The target is a Se/S carrier protein-like domain-containing protein from Ruminococcus, and the sequence used here may be just one domain of it.

Target sequence: MLECKAAMVSYTQANRAKRVLQQHGISSAIYRLEHLGPEGCGFVLNANADCGRVSALLSREGIPFRSPQEGRDVR

The binding site spans a helix and its neighbouring strands, a surface rich in arginine and tyrosine. The binder is an antibody Fv.

Starting design: VH: QVELVQSGAEVKKPGESLKISCKGSGYTFTDHLIGWVRQAPGKGLEWMGEIDPEYGFIEYSPSFQGQVTISADKSISTAYLQWSSLKASDTAMYYCARMADKSHAFDYWGQGTLVTVSS VL: DIALTQPASVSGSPGQSITISCTGTSSDPRSLEFLSWYQQHPGKAPKLMIYEVSKRPSGVSNRFSGSKSGNTASLTISGLQAEDEADYYCSSRDITTNSAVFGGGTKLTVL

Predicted starting complex, target first:
Amino acid sequence: MLECKAAMVSYTQANRAKRVLQQHGISSAIYRLEHLGPEGCGFVLNANADCGRVSALLSREGIPFRSPQEGRDVR
Amino acid sequence: QVELVQSGAEVKKPGESLKISCKGSGYTFTDHLIGWVRQAPGKGLEWMGEIDPEYGFIEYSPSFQGQVTISADKSISTAYLQWSSLKASDTAMYYCARMADKSHAFDYWGQGTLVTVSS
Amino acid sequence: DIALTQPASVSGSPGQSITISCTGTSSDPRSLEFLSWYQQHPGKAPKLMIYEVSKRPSGVSNRFSGSKSGNTASLTISGLQAEDEADYYCSSRDITTNSAVFGGGTKLTVL
């Protein structure tokens, strides 16, 4: 299972995460959530890597995210 | 209170360099992307690219990749658009615009910088 | 990559409702999730009127509303007034490249 979906607090943070992941060879896409998630997250970052790797990279870069889930549709 | 103030109008000749500026105030500059939008005389809006001023990440429209340089100096809350060699076809109004933190839209716009390039 | 097509012009009389369309080239219905509308009067910077398809920023009249159906987003202006005469642009993002794009613009004339 090589997909990870993370809720993002803002479009700016989603863009930062996407660029960080791209620098590590991980492709991703940003989707708008139909309904706001916990703490008002309105975006999902869908990354083509396992959530352990995604979480480690984003945490190392200080990029906030919520509820990373493998293969789960958060829309 | 959010304000984007751009540098003044420019009249240039082909081949000259130019760097125009966009200074943001009334908000935390590094919390928002800054986009650059071109409007040729009598024409529509064209997205040129944008910058994340905190991380320095830049996205260019394919149409403008290699044609301009986008940059920022977060210490003075300023974004820049730069040409190394202007062409007559660069004659246009150039806007900077702030991307809203919780959406994808450009919620505040600078007043525009008119660049005229003529021989 | 997405392209956005708008009619070149629309017109209406004071008090009428008019609709401006914006059609994307992508068949993915999520490609317009980031769609926004901007109003531009001559000599002025654009002003955000609608974001995320149908949301209005604070200070924008409720005469302006947005919607979408399939690949087509619509801006509707009800109770048309003379000051609504302007150019209107839709804008969205390509979800694969994250590049922004503007439609070609629509000139609204109030007769």

Structures and outcomes alike come from comparing computer predictions, with nothing measured. Each mutant is judged against the best design so far, called the reference. Numbering is sequential along each chain; binder residues are marked VH or VL, and unmarked residues belong to the target.

## VH D101N

In CDR-H3, VH D101 makes a backbone-to-backbone hydrogen bond with Y11. With asparagine here, the predicted binding outlook is negative.

The mutant has no reliable pose, so its contacts cannot explain why. Asparagine has the same backbone, which suggests that the negative charge matters near this basic surface.

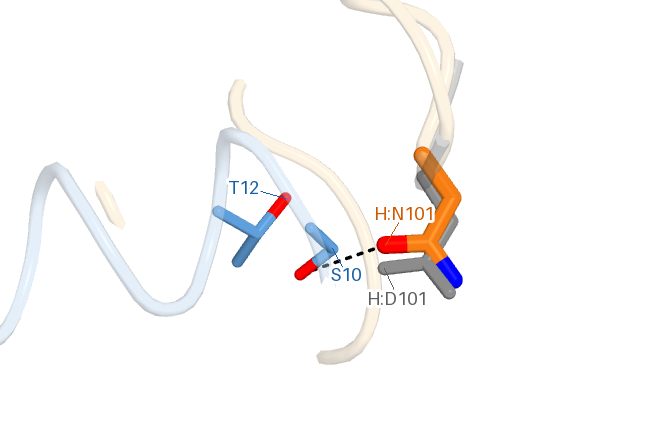
VH D101N near S10 and T12, with the old side chain gray, the new one orange and target residues blue. Here and below, any dashes link polar atoms that lie close in one sampled model; only those that persist from model to model count as bonds in the text.

## VL I95H

VL I95, in CDR-L3, rests against Y31. Carrying histidine instead, the binder is predicted to interact more strongly, and it becomes the reference.

VL H95 keeps the Y31 contact and hydrogen bonds to the I30 backbone through both main chain and side chain. VL R30 also gains a bond to the R32 backbone. A flat, polar ring plausibly suits this exposed strand.

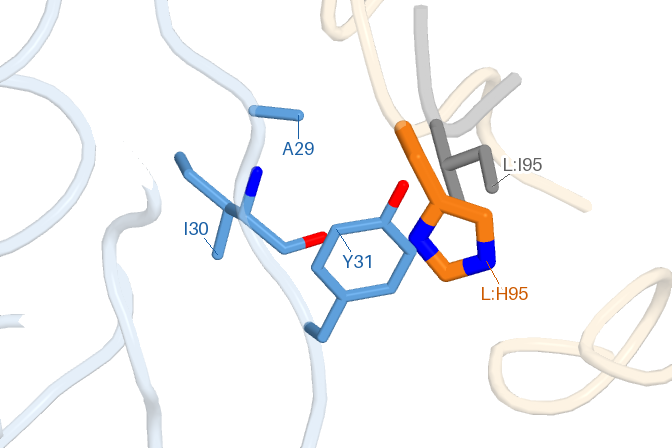
VL I95H beside A29, I30 and Y31.

## VH E59D/VL F34Y

VH E59 forms a salt bridge with R19, while VL F34 nestles among Y11, I30, Y31, R32 and F43. The double mutant is expected to bind far less tightly than the reference.

No dependable pose emerges. The shorter acid may fall short of R19, or the added hydroxyl may crowd a snug site, but the effects cannot be separated.

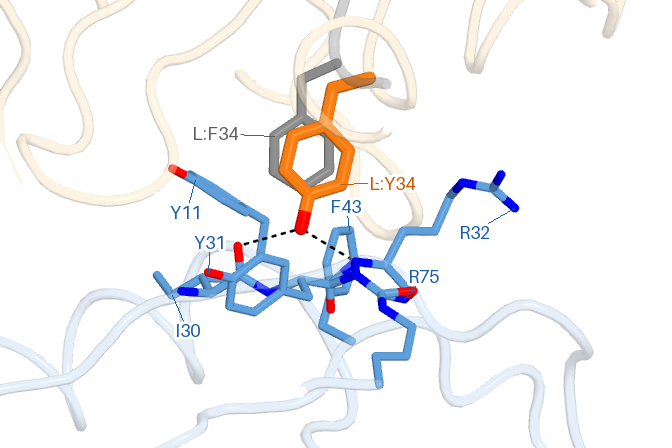
VL F34Y among Y11, I30, Y31, R32 and F43.

## VH Y55S

VH Y55, in CDR-H2, lies against R16 and hydrogen bonds to the E61 backbone. In the serine mutant, the modelled interaction is weakened.

The binder adopts a different pose, with VH S55 bonding to Y11. Serine is probably too small to replace the ring along R16.

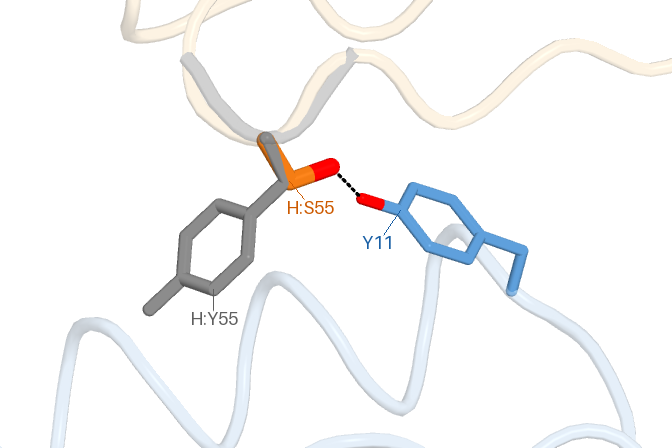
VH Y55S near Y11, with the old binder overlaid on the new pose.

## VH T30S

VH T30, in CDR-H1, hydrogen bonds to R16 through its backbone. Judged against the reference, the serine mutant's predicted hold is neither firmer nor looser, so threonine stays.

The bond survives, as seems reasonable for a contact that makes no use of threonine's methyl group.

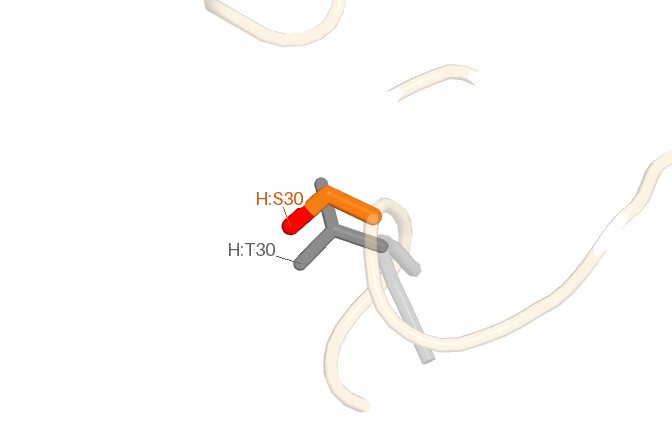
VH T30S, with no target residue close enough to draw.

## VH Y55I/VL R30W

VH Y55 contacts R16 and E61, while VL R30, in CDR-L1, touches Y31 and bonds to the R32 backbone. Replacing both is a large predicted loss for binding.

The pose is too uncertain to assign blame. Isoleucine removes a ring and its hydroxyl, and tryptophan puts rigid bulk in place of a flexible side chain; either could matter.

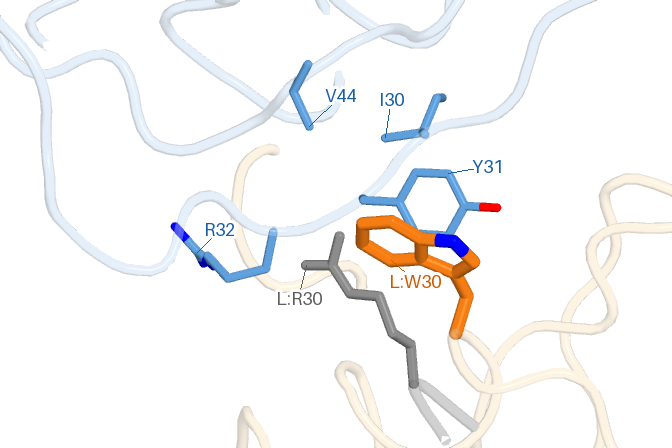
VL R30W overlaid on the earlier design's pose, near I30, Y31, R32 and V44.

## VL T96Y

VL T96 meets the target through a hydrogen bond from its backbone to K18. With tyrosine, the computed binding outlook is positive, and the substitution is carried forward.

That bond remains, while the new side chain lies against A29 and hydrogen bonds to Y31. The gain likely comes from reaching strand surface that threonine leaves uncovered.

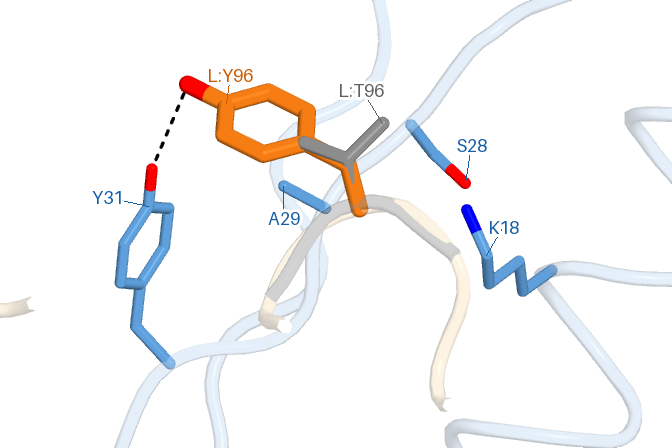
VL T96Y with K18, S28, A29 and Y31.

## VL D28L/Y96V

VL D28 only grazes R75, whereas VL Y96 engages K18, A29 and Y31. Carrying leucine and valine at these positions, the binder forms a weaker predicted interaction than the reference.

VL L28 finds no stable contact, and VL V96 keeps only its backbone bond to K18. Losing the tyrosine contacts is a plausible cause, though the leucine may contribute.

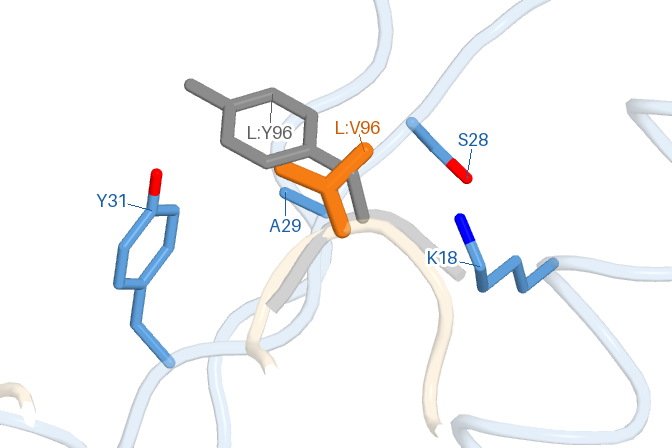
VL Y96V with K18, S28, A29 and Y31.

## VH H104G/VL N98T

VH H104 leans on Y11, while VL N98 hydrogen bonds to Y11 and N15 and touches K18. This mutant is expected to bind more tightly, and it becomes the reference.

VH G104 hardly reaches Y11. VL T98 retains N15 and K18 but trades the Y11 bond for one to R19. Elsewhere, VH M99 picks up T12 and VH F57 leaves R16. Extra room around Y11, the new R19 bond, or both could be responsible.

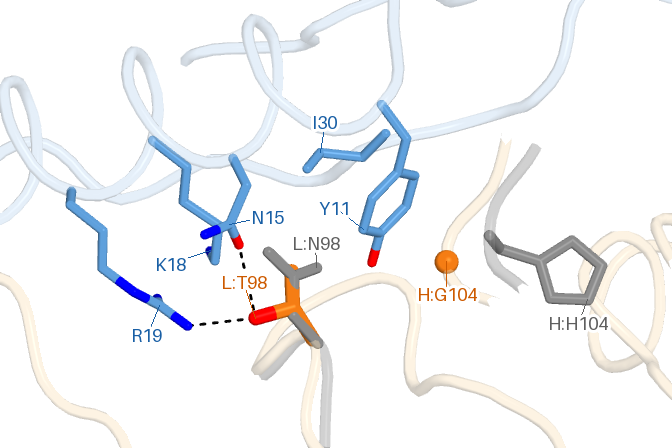
VH H104G and VL N98T with Y11, N15, K18, R19 and I30.

## VH G104M/VL F34W

VH G104 skims Y11, which VL F34 contacts along with I30, Y31, R32 and F43. With both positions enlarged, the modelled interaction is weakened.

VH M104 now presses against Y11, while VL W34 loses it and VL E33 stops packing against Y31 and R32. Together, the larger side chains may overfill this region.

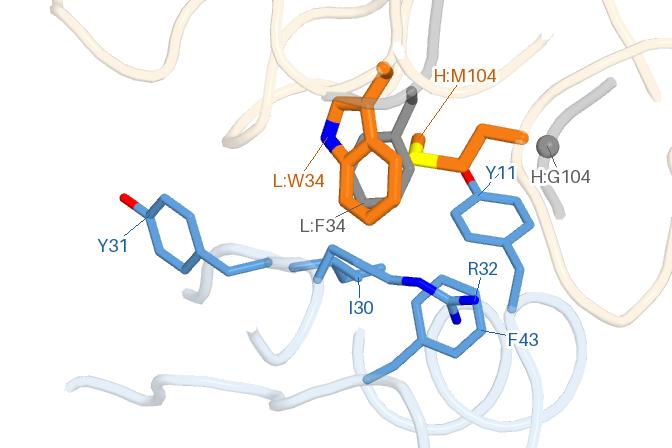
VH G104M and VL F34W among Y11, I30, Y31, R32 and F43.

## VH F57T/VL H95I

VH F57 covers R19, V20 and Q23 on the helix, and VL H95 contacts I30 and Y31. Judged against the reference, this mutant's predicted hold is looser.

VH T57 reaches only R19, whose salt bridge shifts from VH E59 to VH E50. VL I95 keeps both the Y31 contact and the backbone pairing with I30, so that pairing does not require histidine. Reduced helix coverage may explain the loss, although undoing the earlier histidine substitution could also count.

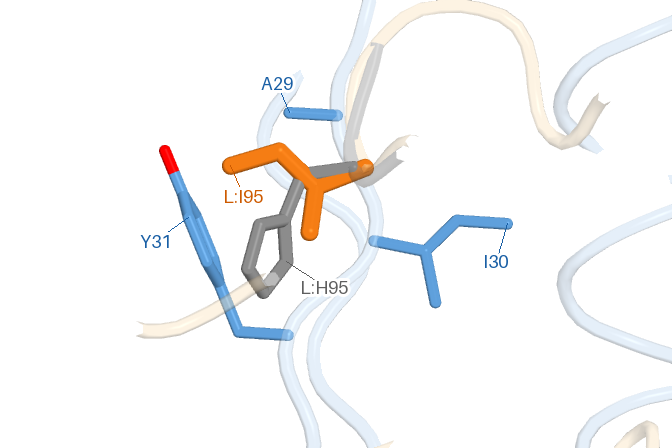
VL H95I beside A29, I30 and Y31.

## VH D31Y/VL E33D

VH D31 brushes T12 and R16, while VL E33 lies against Y31 and R32 and bonds to the R32 backbone. The pair of substitutions is computed to be binding-neutral and is not kept.

VH Y31 stays peripheral. VL D33 loses the packing but bonds to R32 through its own backbone, and VH D101 gains a backbone bond with T12. These shifts may offset one another.

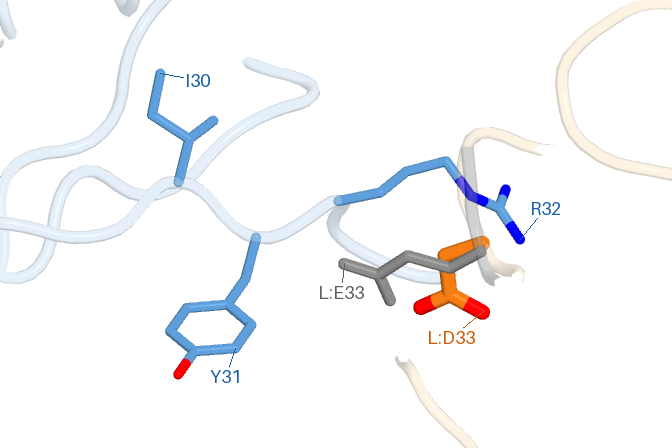
VL E33D beside I30, Y31 and R32.

## VH Y55W/VL R30Y

VH Y55 sits against R16 and bonds to E61; VL R30 contacts Y31 and R32. With tryptophan and tyrosine respectively, the predicted binding outlook is neutral, and the reference stands.

VH W55 spreads across R16, V20, E61 and I63, and VL Y30 touches Y31 and R75. Both lose a hydrogen bond to the target backbone, which the broader packing may just repay.

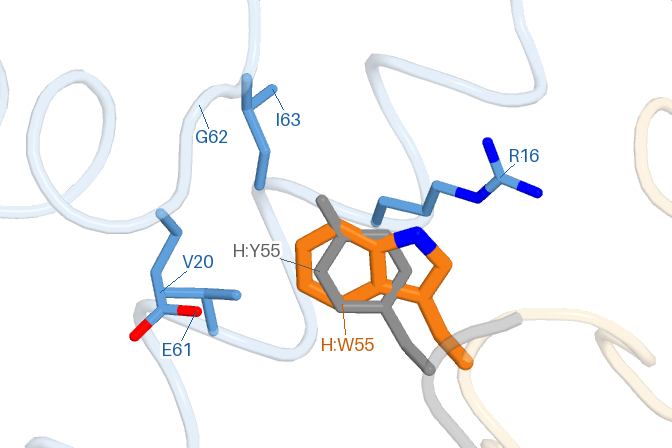
VH Y55W with R16, V20, E61, G62 and I63.

## VH M99V/A100S

In CDR-H3, VH M99 contacts Y11 and T12, and VH A100 just reaches T12. Carrying valine and serine, the binder forms a stronger predicted interaction and becomes the reference.

VH V99 retains Y11, which VH S100 touches lightly. Elsewhere, the VH D31 backbone bonds to T12, VH L33 meets N15 and VH E54 meets R16, although VL F34 loses Y11. The pair may act indirectly, letting VH settle better against the helix.

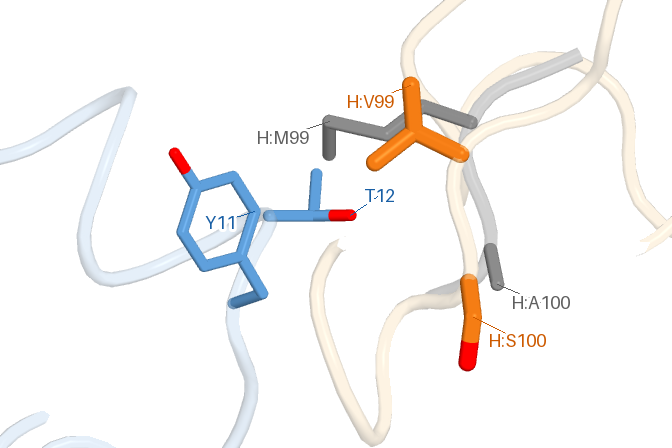
VH M99V/A100S beside Y11 and T12.

## VL Y96W

VL Y96 rests on A29 and hydrogen bonds to Y31 and, through its backbone, K18. The tryptophan mutant is expected to bind about as well as the reference, so tyrosine stays.

VL W96 gives up the Y31 bond but extends over S27 and S28, apparently an even trade.

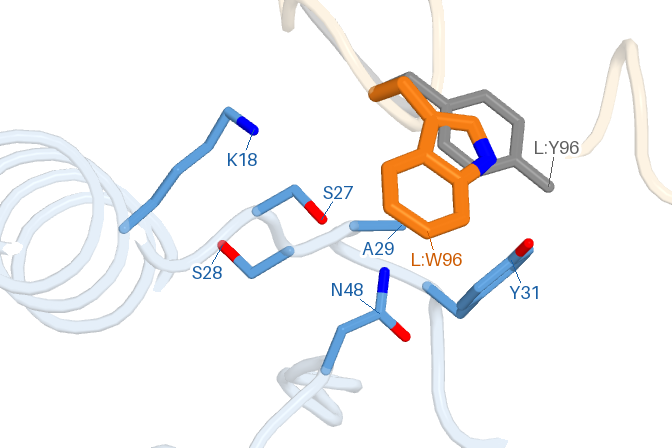
VL Y96W with K18, S27, S28, A29 and Y31.

## VL R93L/T98S

VL R93 lies against Y11, while VL T98 bonds to N15 and R19 and touches K18 and I30. In this mutant, the modelled interaction is preserved, and the reference is unchanged.

VL L93 still contacts Y11, suggesting that charge is dispensable there. VL S98 keeps only K18, and the contacts do not explain why its losses are tolerated.

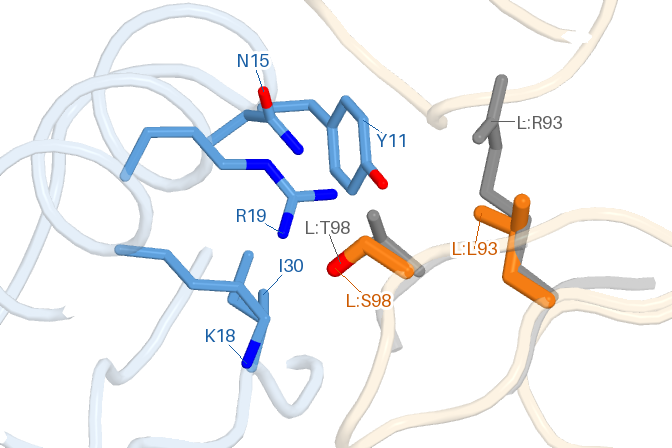
VL R93L/T98S with Y11, N15, K18, R19 and I30.

## What this target wants

The best design combines VH M99V/A100S/H104G with VL I95H/T96Y/N98T, and its predicted binding is far better than that of the starting design.

Final design: VH: QVELVQSGAEVKKPGESLKISCKGSGYTFTDHLIGWVRQAPGKGLEWMGEIDPEYGFIEYSPSFQGQVTISADKSISTAYLQWSSLKASDTAMYYCARVSDKSGAFDYWGQGTLVTVSS VL: DIALTQPASVSGSPGQSITISCTGTSSDPRSLEFLSWYQQHPGKAPKLMIYEVSKRPSGVSNRFSGSKSGNTASLTISGLQAEDEADYYCSSRDHYTTSAVFGGGTKLTVL

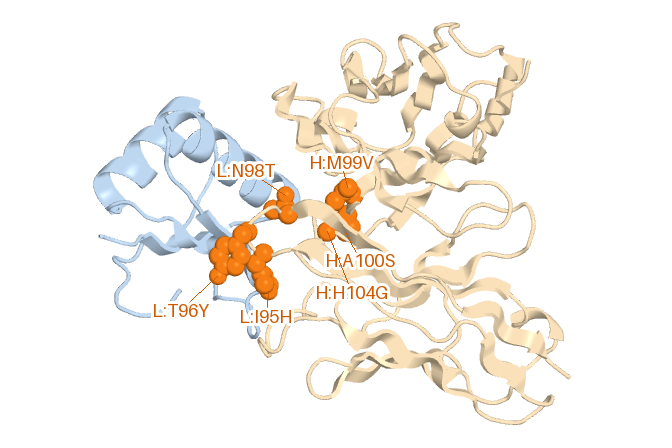
The final complex, with the target pale blue, the binder pale orange and side chains that differ from the start as orange spheres.

Along the helix, the predictions favor aromatic rings at VH 55 and 57, with the acids VH D52 and VH E59 paired to R16 and R19. Along the strand, they favor phenylalanine at VL 34, histidine at VL 95 and a large aromatic at VL 96, while VL E52 pairs with R32. Around Y11, they favor a compact CDR-H3 with valine, serine and glycine at VH 99, 100 and 104 and aspartate kept at VH 101, alongside a small hydroxyl side chain at VL 98.

The predictions argue against serine at VH 55 and asparagine at VH 101. With less certainty, because the substitutions come in pairs, they also discourage removing the rings at VH 57 or VL 96, shortening VH E59 and enlarging VL F34.